# Designing an antibody Fv against glycine cleavage system H protein

The target is the lipoyl-binding domain of glycine cleavage system H protein from Leptospira borgpetersenii serovar Hardjo-bovis.

Target sequence: TALIGISDFAQSALGDIVFVDLPKSGKTVKQFETFGTIESVKAAEDLYAPVGGEVIESNSALSKNPGDVNSKPFDSWMIKVK

Starting Fv, numbered sequentially along each chain: VH: QVQLVQSGAEVKKPGSSVKVSCKSSGGNYQLYVISWVRQAPGQGLDWMGGIMPMPRKTAYAQKFQGRVTISADIFSNTAYMELNSLTSEDTAVYFCARFDIFILGTDDIVWGQGTTVTVSS VL: QSALTQPPAVSGTPGQRVTISCSGSDSNIGAYGVNWYQQFPGTAPKLLIYSDNRRPSVVPDRFSGSKSGTSASLAISGLQSEDEAEYYCAAGKSLISLGVFGGGTQLTVL

The predicted pose of the binder on its target:
Amino acid sequence: TALIGISDFAQSALGDIVFVDLPKSGKTVKQFETFGTIESVKAAEDLYAPVGGEVIESNSALSKNPGDVNSKPFDSWMIKVK
Amino acid sequence: QVQLVQSGAEVKKPGSSVKVSCKSSGGNYQLYVISWVRQAPGQGLDWMGGIMPMPRKTAYAQKFQGRVTISADIFSNTAYMELNSLTSEDTAVYFCARFDIFILGTDDIVWGQGTTVTVSS
Amino acid sequence: QSALTQPPAVSGTPGQRVTISCSGSDSNIGAYGVNWYQQFPGTAPKLLIYSDNRRPSVVPDRFSGSKSGTSASLAISGLQSEDEAEYYCAAGKSLISLGVFGGGTQLTVL
């Protein structure tokens, strides 16, 4: 099981995050392919998977509070992959 | 523990091109950025552009658009910056820097040692 | 000329607190995180502050950053002779960018 997210340094380059679109549980993601998108007030960026596998959980708290990516980057995992 | 090693100093004539390499070693994580920054003698830092080798996305500073090409070889973990149509104003130290993206918990940025390019006739 | 404006020089004496300002706009500092870099002569820059006010663990806590609107500030408390260096602000732009750099500020410790 791996937790995937965005690094603390990288989140600062995007600015204030207003939206995170994450896959549903059960979806298979491939290594180096997109798994979702992240949006700041200025831009949208694709989220890429460092490892492949089945998504067993997406962090629904980020859909409700996307600014946690900025304020709590070490705790704001996005997907769990087996 | 990732280290960046850049290619050696270059002396170039005006009108020619230079290609500087930046090799990552000491790690095996593949979702990172290599950025290129230069510094002319006595001047400040000047961001030139960068690349995510996977999925091979690039961006360039407007000042260098059309003269700089940034590329990467994922198999050797080496990024390249090629600057064309050199003038004496391109005399500078060229740095690469790396940071990882799609991994929790990192706040690190690693710099190469710098590559001096001298453009003179 | 940089879109981020820093004073060219500041000075202080050991033990004092100094600040270095960085003025920008809504399109840079107002929209993106601000980083600060320290550079000694002949060496690569070193990250001091990122995301406006965060500090890498290796950086002493006497370095701090702040942002208000379109301006950012680096503060160095308990000034030491080893702090004599060039300091740069930078504001983000995209995932690929280190940011647009300010012109730099030379700190002299008297």

All structures and effects on binding described here are computed, not measured.

## CDR-H3 beside the target's Ser7

What happens with valine in place of VH Ile101 and leucine in place of VH Ile109, both in CDR-H3?

Prediction: binding is improved, and this design becomes the template. Val101 keeps the backbone-to-backbone hydrogen bond with target Ser7. Leu109 packs against target Phe9, which isoleucine only grazed, and VH Phe99 gains contact with target Ala10. Closer hydrophobic packing is a plausible cause.

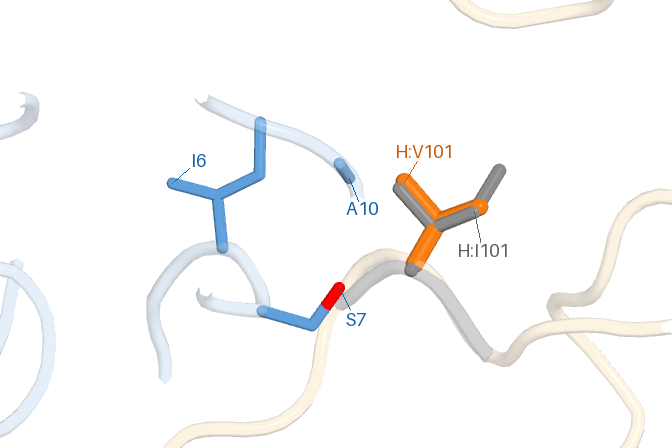
Valine in place of VH Ile101 near target Ile6, Ser7 and Ala10, with the old side chain gray, the new one orange and the target blue. In every panel, a dashed line is a polar contact in that particular model; the text counts only contacts that most of the models share.

What about arginine in place of VH Pro55, in CDR-H2, with proline in place of VH Val101?

Prediction: the pair is tolerated, with no real change, so the template stays. Arg55 still rests against target Tyr48 and adds a salt bridge to Glu33 and a hydrogen bond to Phe32's backbone. Pro101 keeps its bond to target Ser7, but VH Asp100 loses its own. Gains and losses may cancel.

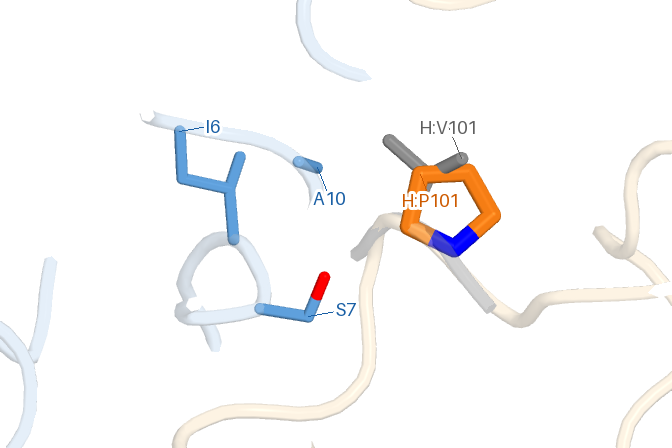
Proline in place of VH Val101, with target Ile6, Ser7 and Ala10.

## The target's nonpolar patches

How does the template respond to histidine in place of VH Leu31, in CDR-H1, and aspartate in place of VH Leu109?

Prediction: binding is greatly reduced, and no reliable complex emerges. In the template, Leu31 lies against target Phe32, Tyr48 and Pro50, and Leu109 against Phe9. Polar side chains probably suit these oily surfaces poorly, though either substitution could be responsible.

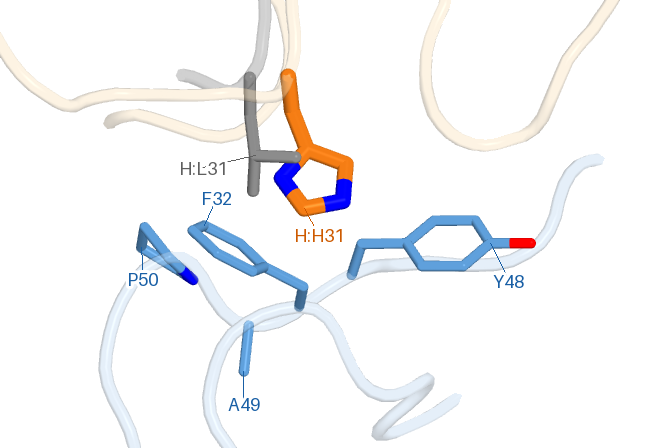
Histidine in place of VH Leu31, with target Phe32, Tyr48, Ala49 and Pro50.

What comes of tyrosine in place of VH Phe102, in CDR-H3, and glycine in place of VL Lys93, in CDR-L3?

Prediction: binding is essentially unchanged, and neither is kept. Tyr102 retains contact with target Leu47 and Tyr48, adds Ile6, Phe35 and Pro50, and hydrogen-bonds to Tyr48's backbone. VL position 93 only brushes the target either way, but the light chain loses hydrogen bonds to target Gln11 and Ser12, perhaps offsetting the gain.

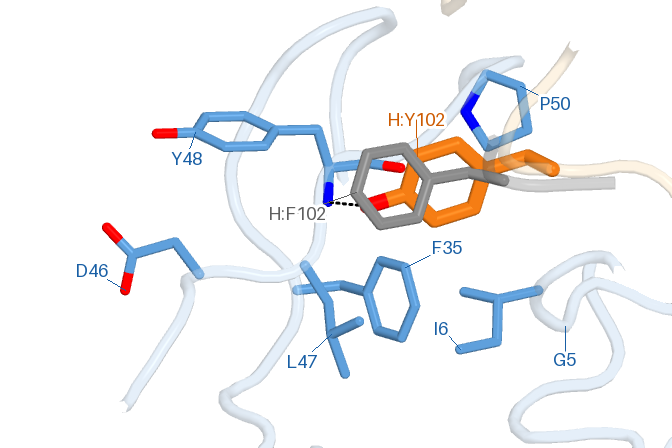
Tyrosine in place of VH Phe102, with target Ile6, Phe35, Leu47, Tyr48 and Pro50.

How about threonine in place of VH Leu104, in CDR-H3, and arginine in place of VL Leu95, in CDR-L3?

Prediction: this design is far less likely to bind, and the model cannot place it with confidence. The template's Leu104 covers target Leu3, Gly5 and Trp77, while Leu95 meets Ala10, Leu14 and Glu45. Arginine could in principle pair with that glutamate, but both substitutions sacrifice nonpolar packing surface.

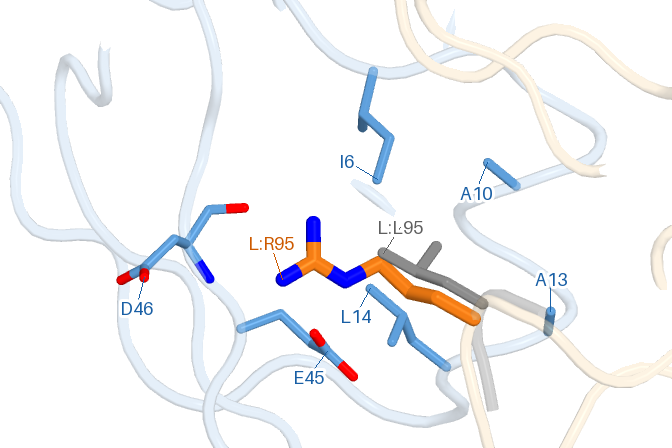
Arginine in place of VL Leu95, laid onto the template's pose, with target Ala10, Leu14 and Glu45.

## The target's helix at Asp8 and Phe9

In CDR-L2, what is the effect of lysine in place of VL Ser51 and tyrosine in place of VL Arg54?

Prediction: the pair is expected to hurt. Lys51 trades a hydrogen bond with target Gln11 for one to Asn70's backbone. Arg54 made a salt bridge with target Asp8, bonded to the backbones of Asn70 and Ser71, and leaned on Pro73. Neutral tyrosine only skims this site, which probably accounts for some of the loss.

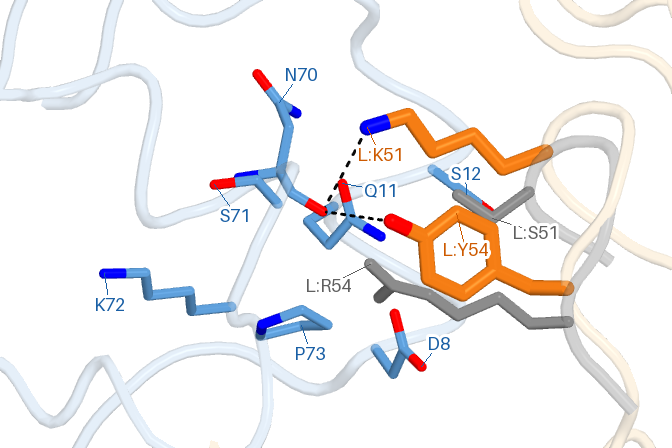
Lysine in place of VL Ser51 and tyrosine in place of VL Arg54, with target Asp8, Gln11, Asn70 and Ser71.

In CDR-H3, what follows from serine in place of VH Phe99 and lysine in place of VH Val101?

Prediction: the substitutions are severely damaging, leaving no dependable binding pose. Phe99 packed against target Phe9 and Ala10, and Val101 paired with Ser7's backbone. Serine offers little packing, and a long, charged lysine may fit badly so near the target's main chain.

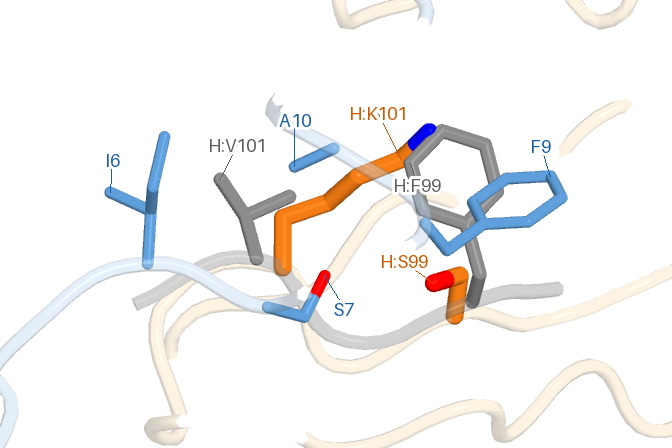
Serine in place of VH Phe99 and lysine in place of VH Val101, with target Ser7, Phe9 and Ala10.

What if there is phenylalanine in place of VL Tyr50, a framework residue, and histidine in place of VL Leu95?

Prediction: binding is reduced. Phe50 still packs against target Asp8 and Phe9 but lacks the hydroxyl that bonded to Asp8. His95 keeps target Leu14 and Glu45 but loses Ala10, suggesting a poorer fit than leucine's. The two effects cannot be separated.

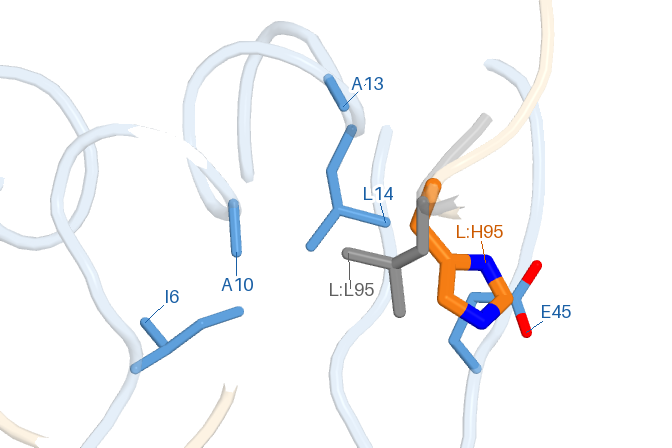
Histidine in place of VL Leu95, with target Ala10, Leu14 and Glu45.

How does asparagine in place of VH Phe99 fare alongside glutamate in place of VL Tyr50?

Prediction: the pair is advantageous, and both enter the template. The contacts do not explain why. Asn99 keeps target Phe9 but loses Ala10. Glu50 gives up both Phe9 and the hydrogen bond to target Asp8, and puts a like charge beside Asp8. VH Phe102 does gain target Ile6. Neither replaced ring appears essential.

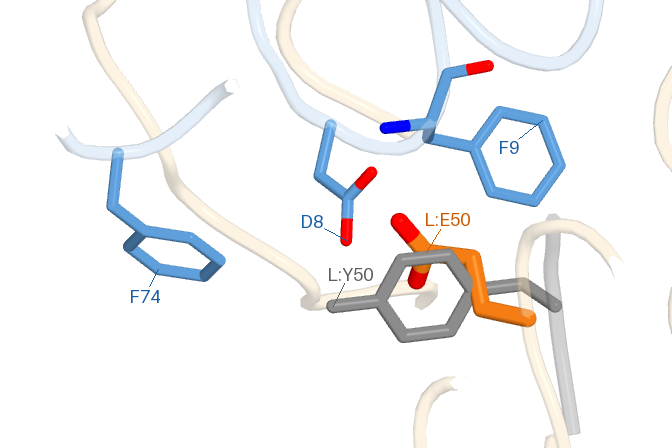
Glutamate in place of VL Tyr50, with target Asp8, Phe9 and Phe74.

## The middle of CDR-H3 and its surroundings

What results from glutamate in place of VH Asp100 and tyrosine in place of VH Phe102?

Prediction: this design is inferior by the score. Glu100 preserves the hydrogen bond to target Ser7, and Tyr102 again reaches Pro50 and Tyr48's backbone. VL Lys93 loses a backbone bond to target Ala13, but the cause of the decline is unclear. Tyrosine's extra contacts bring no net benefit in either pairing.

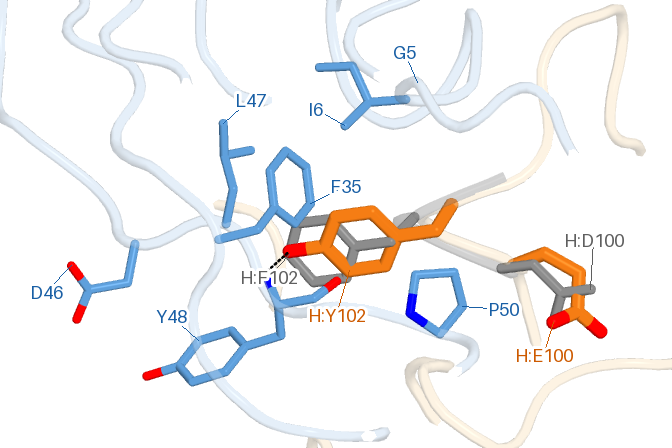
Glutamate in place of VH Asp100 and tyrosine in place of VH Phe102, with target Ile6, Leu47, Tyr48 and Pro50.

What happens with glycine in place of VH Leu104 and lysine in place of VL Leu95?

Prediction: binding is sharply reduced, with no trustworthy arrangement of the complex. Glycine removes the side chain that meets target Phe74 and Trp77 in this template, and lysine brings charge toward target Ala10 and Leu14. At least one of these leucines seems important.

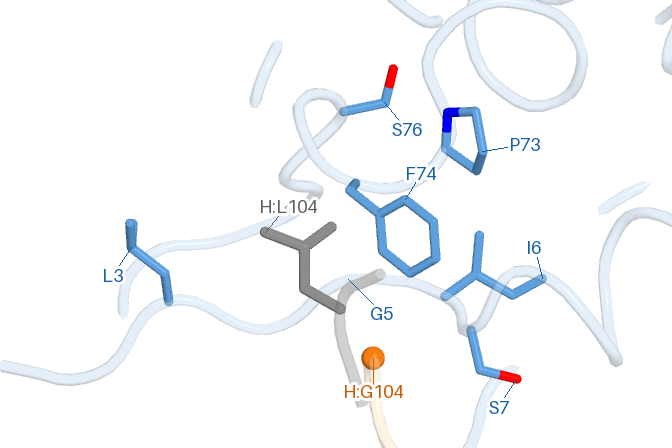
Glycine in place of VH Leu104, with target Leu3, Gly5 and Phe74.

And glycine in place of VH Phe102, with valine in place of VL Leu95?

Prediction: the pair is expected to hurt badly. Without a ring, position 102 no longer packs against target Ile6, Leu47 and Tyr48. The shorter Val95 keeps target Glu45 but misses Ala10 and Leu14. Hydrogen bonds to target Ser7, Gln11 and Ser12 also disappear, suggesting that these bulky side chains help seat the whole Fv.

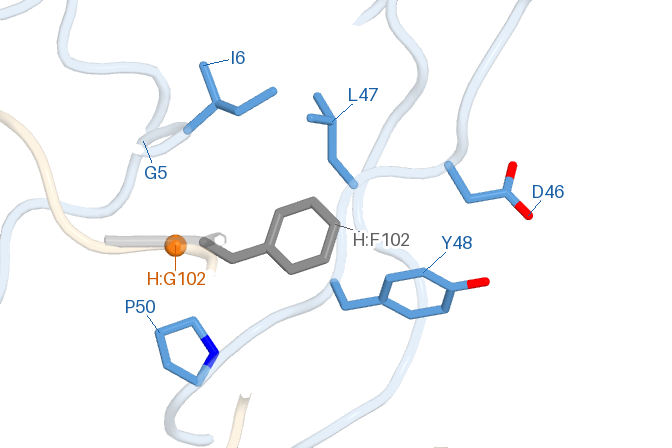
Glycine in place of VH Phe102, with target Ile6, Leu47, Tyr48 and Pro50.

What about threonine in place of VH Phe102 and glycine in place of VL Tyr32, in CDR-L1?

Prediction: this design is less likely to bind. Thr102 packs only against target Pro50, apparently too small to stand in for a ring. Gly32 gives up target Leu14 and Lys42 with no lasting contact in return, and the light chain's backbone bonds to Ser12 and Ala13 go too.

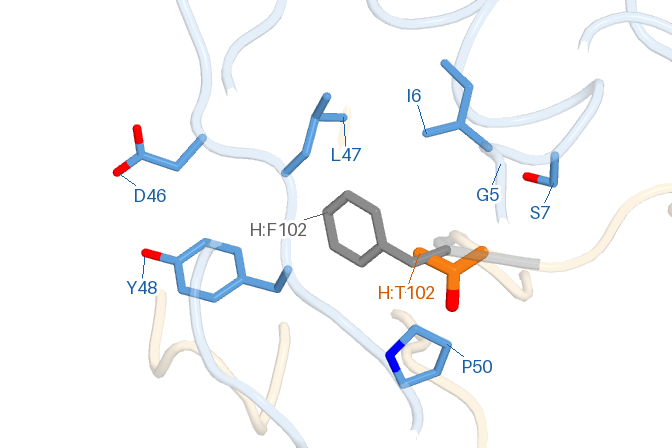
Threonine in place of VH Phe102, with target Ile6, Leu47, Tyr48 and Pro50.

What is the effect of asparagine in place of VH Leu31 and threonine in place of VH Ile103?

Prediction: the pair is damaging. Thr103 maintains the backbone bond to target Ser7. Asn31 keeps target Pro50 but loses Phe32 and Tyr48, while VH Tyr29 slips off Pro50. As with histidine, a polar residue at position 31 seems a poor match for this aromatic patch.

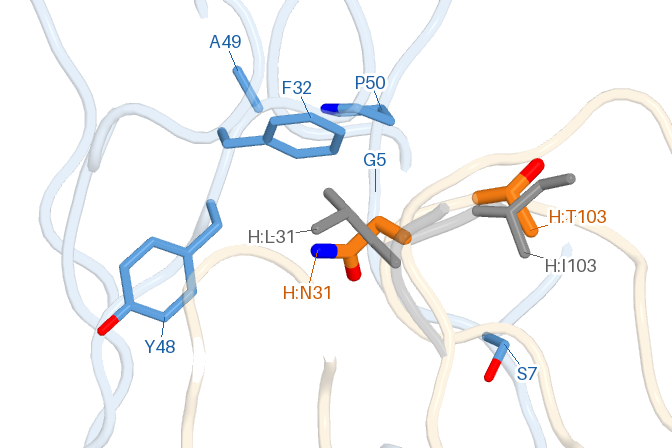
Asparagine in place of VH Leu31 and threonine in place of VH Ile103, with target Ser7, Phe32, Tyr48 and Pro50.

## The light chain near the target's Ala13 and Lys42

How does the template respond to asparagine in place of VL Tyr32 and glycine in place of VL Ser94, in CDR-L3?

Prediction: binding is improved, and both are kept. Where tyrosine packed against target Leu14 and Lys42, Asn32 hydrogen-bonds to Lys42 and to Ala13's backbone. Serine only grazed target Ala13, but Gly94 bonds to its backbone as VL Lys93 lets go. VL Ser27 also gains a bond to target Lys42. This edge seems to reward hydrogen bonding, which asparagine's amide supplies and a flexible glycine may ease.

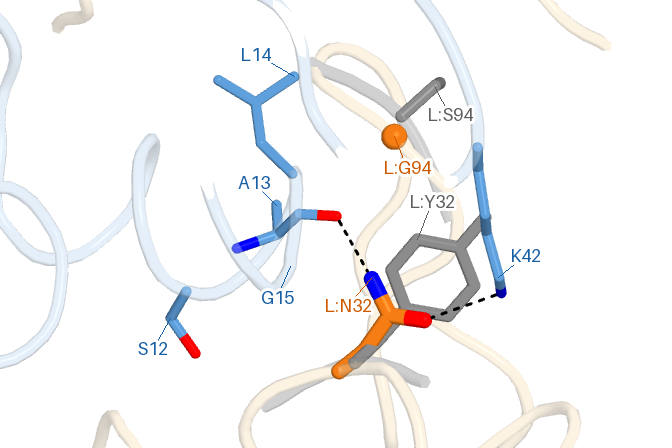
Asparagine in place of VL Tyr32 and glycine in place of VL Ser94, with target Ala13, Leu14 and Lys42.

## What the target wants

That design is the best overall, far superior to the start by the score, with a confidently modelled interface. It carries the new residues VH Asn99, Val101 and Leu109 and VL Asn32, Glu50 and Gly94.

Final sequences: VH: QVQLVQSGAEVKKPGSSVKVSCKSSGGNYQLYVISWVRQAPGQGLDWMGGIMPMPRKTAYAQKFQGRVTISADIFSNTAYMELNSLTSEDTAVYFCARNDVFILGTDDLVWGQGTTVTVSS VL: QSALTQPPAVSGTPGQRVTISCSGSDSNIGANGVNWYQQFPGTAPKLLIESDNRRPSVVPDRFSGSKSGTSASLAISGLQSEDEAEYYCAAGKGLISLGVFGGGTQLTVL

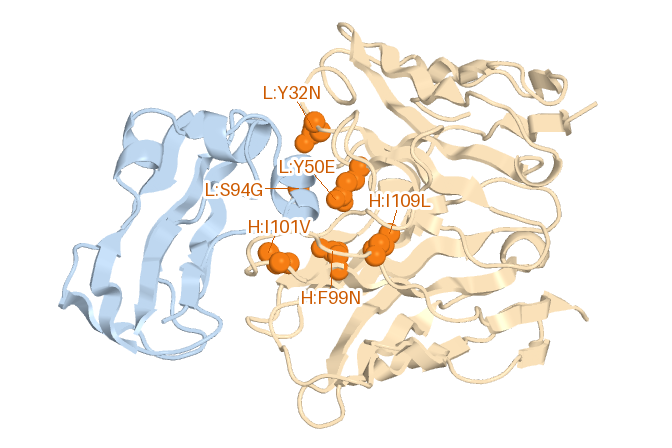
The final complex, with the target pale blue, the Fv pale orange and side chains that differ from the start as orange spheres.

The predictions favor a CDR-H3 whose backbone pairs with target Ser7, supported by hydrophobic side chains. These include an aromatic ring at VH 102 against target Ile6, Leu47 and Tyr48, and leucines at VH 31 (facing Phe32, Tyr48 and Pro50), VH 104 (Trp77), VH 109 (Phe9) and VL 95 (Ala10 and Leu14).

Around that core, they favor polar partners: VL Arg54 for target Asp8, VL Ser51 for Gln11, and VL Asn32 with Gly94 for Ala13 and Lys42. VH 99 and VL 50 can be polar, at least together.

Because substitutions come in pairs, individual credit is uncertain. Still, the predictions argue against shrinking the ring at VH 102, putting small, polar or charged residues at those leucine positions, or giving up the salt bridge to target Asp8.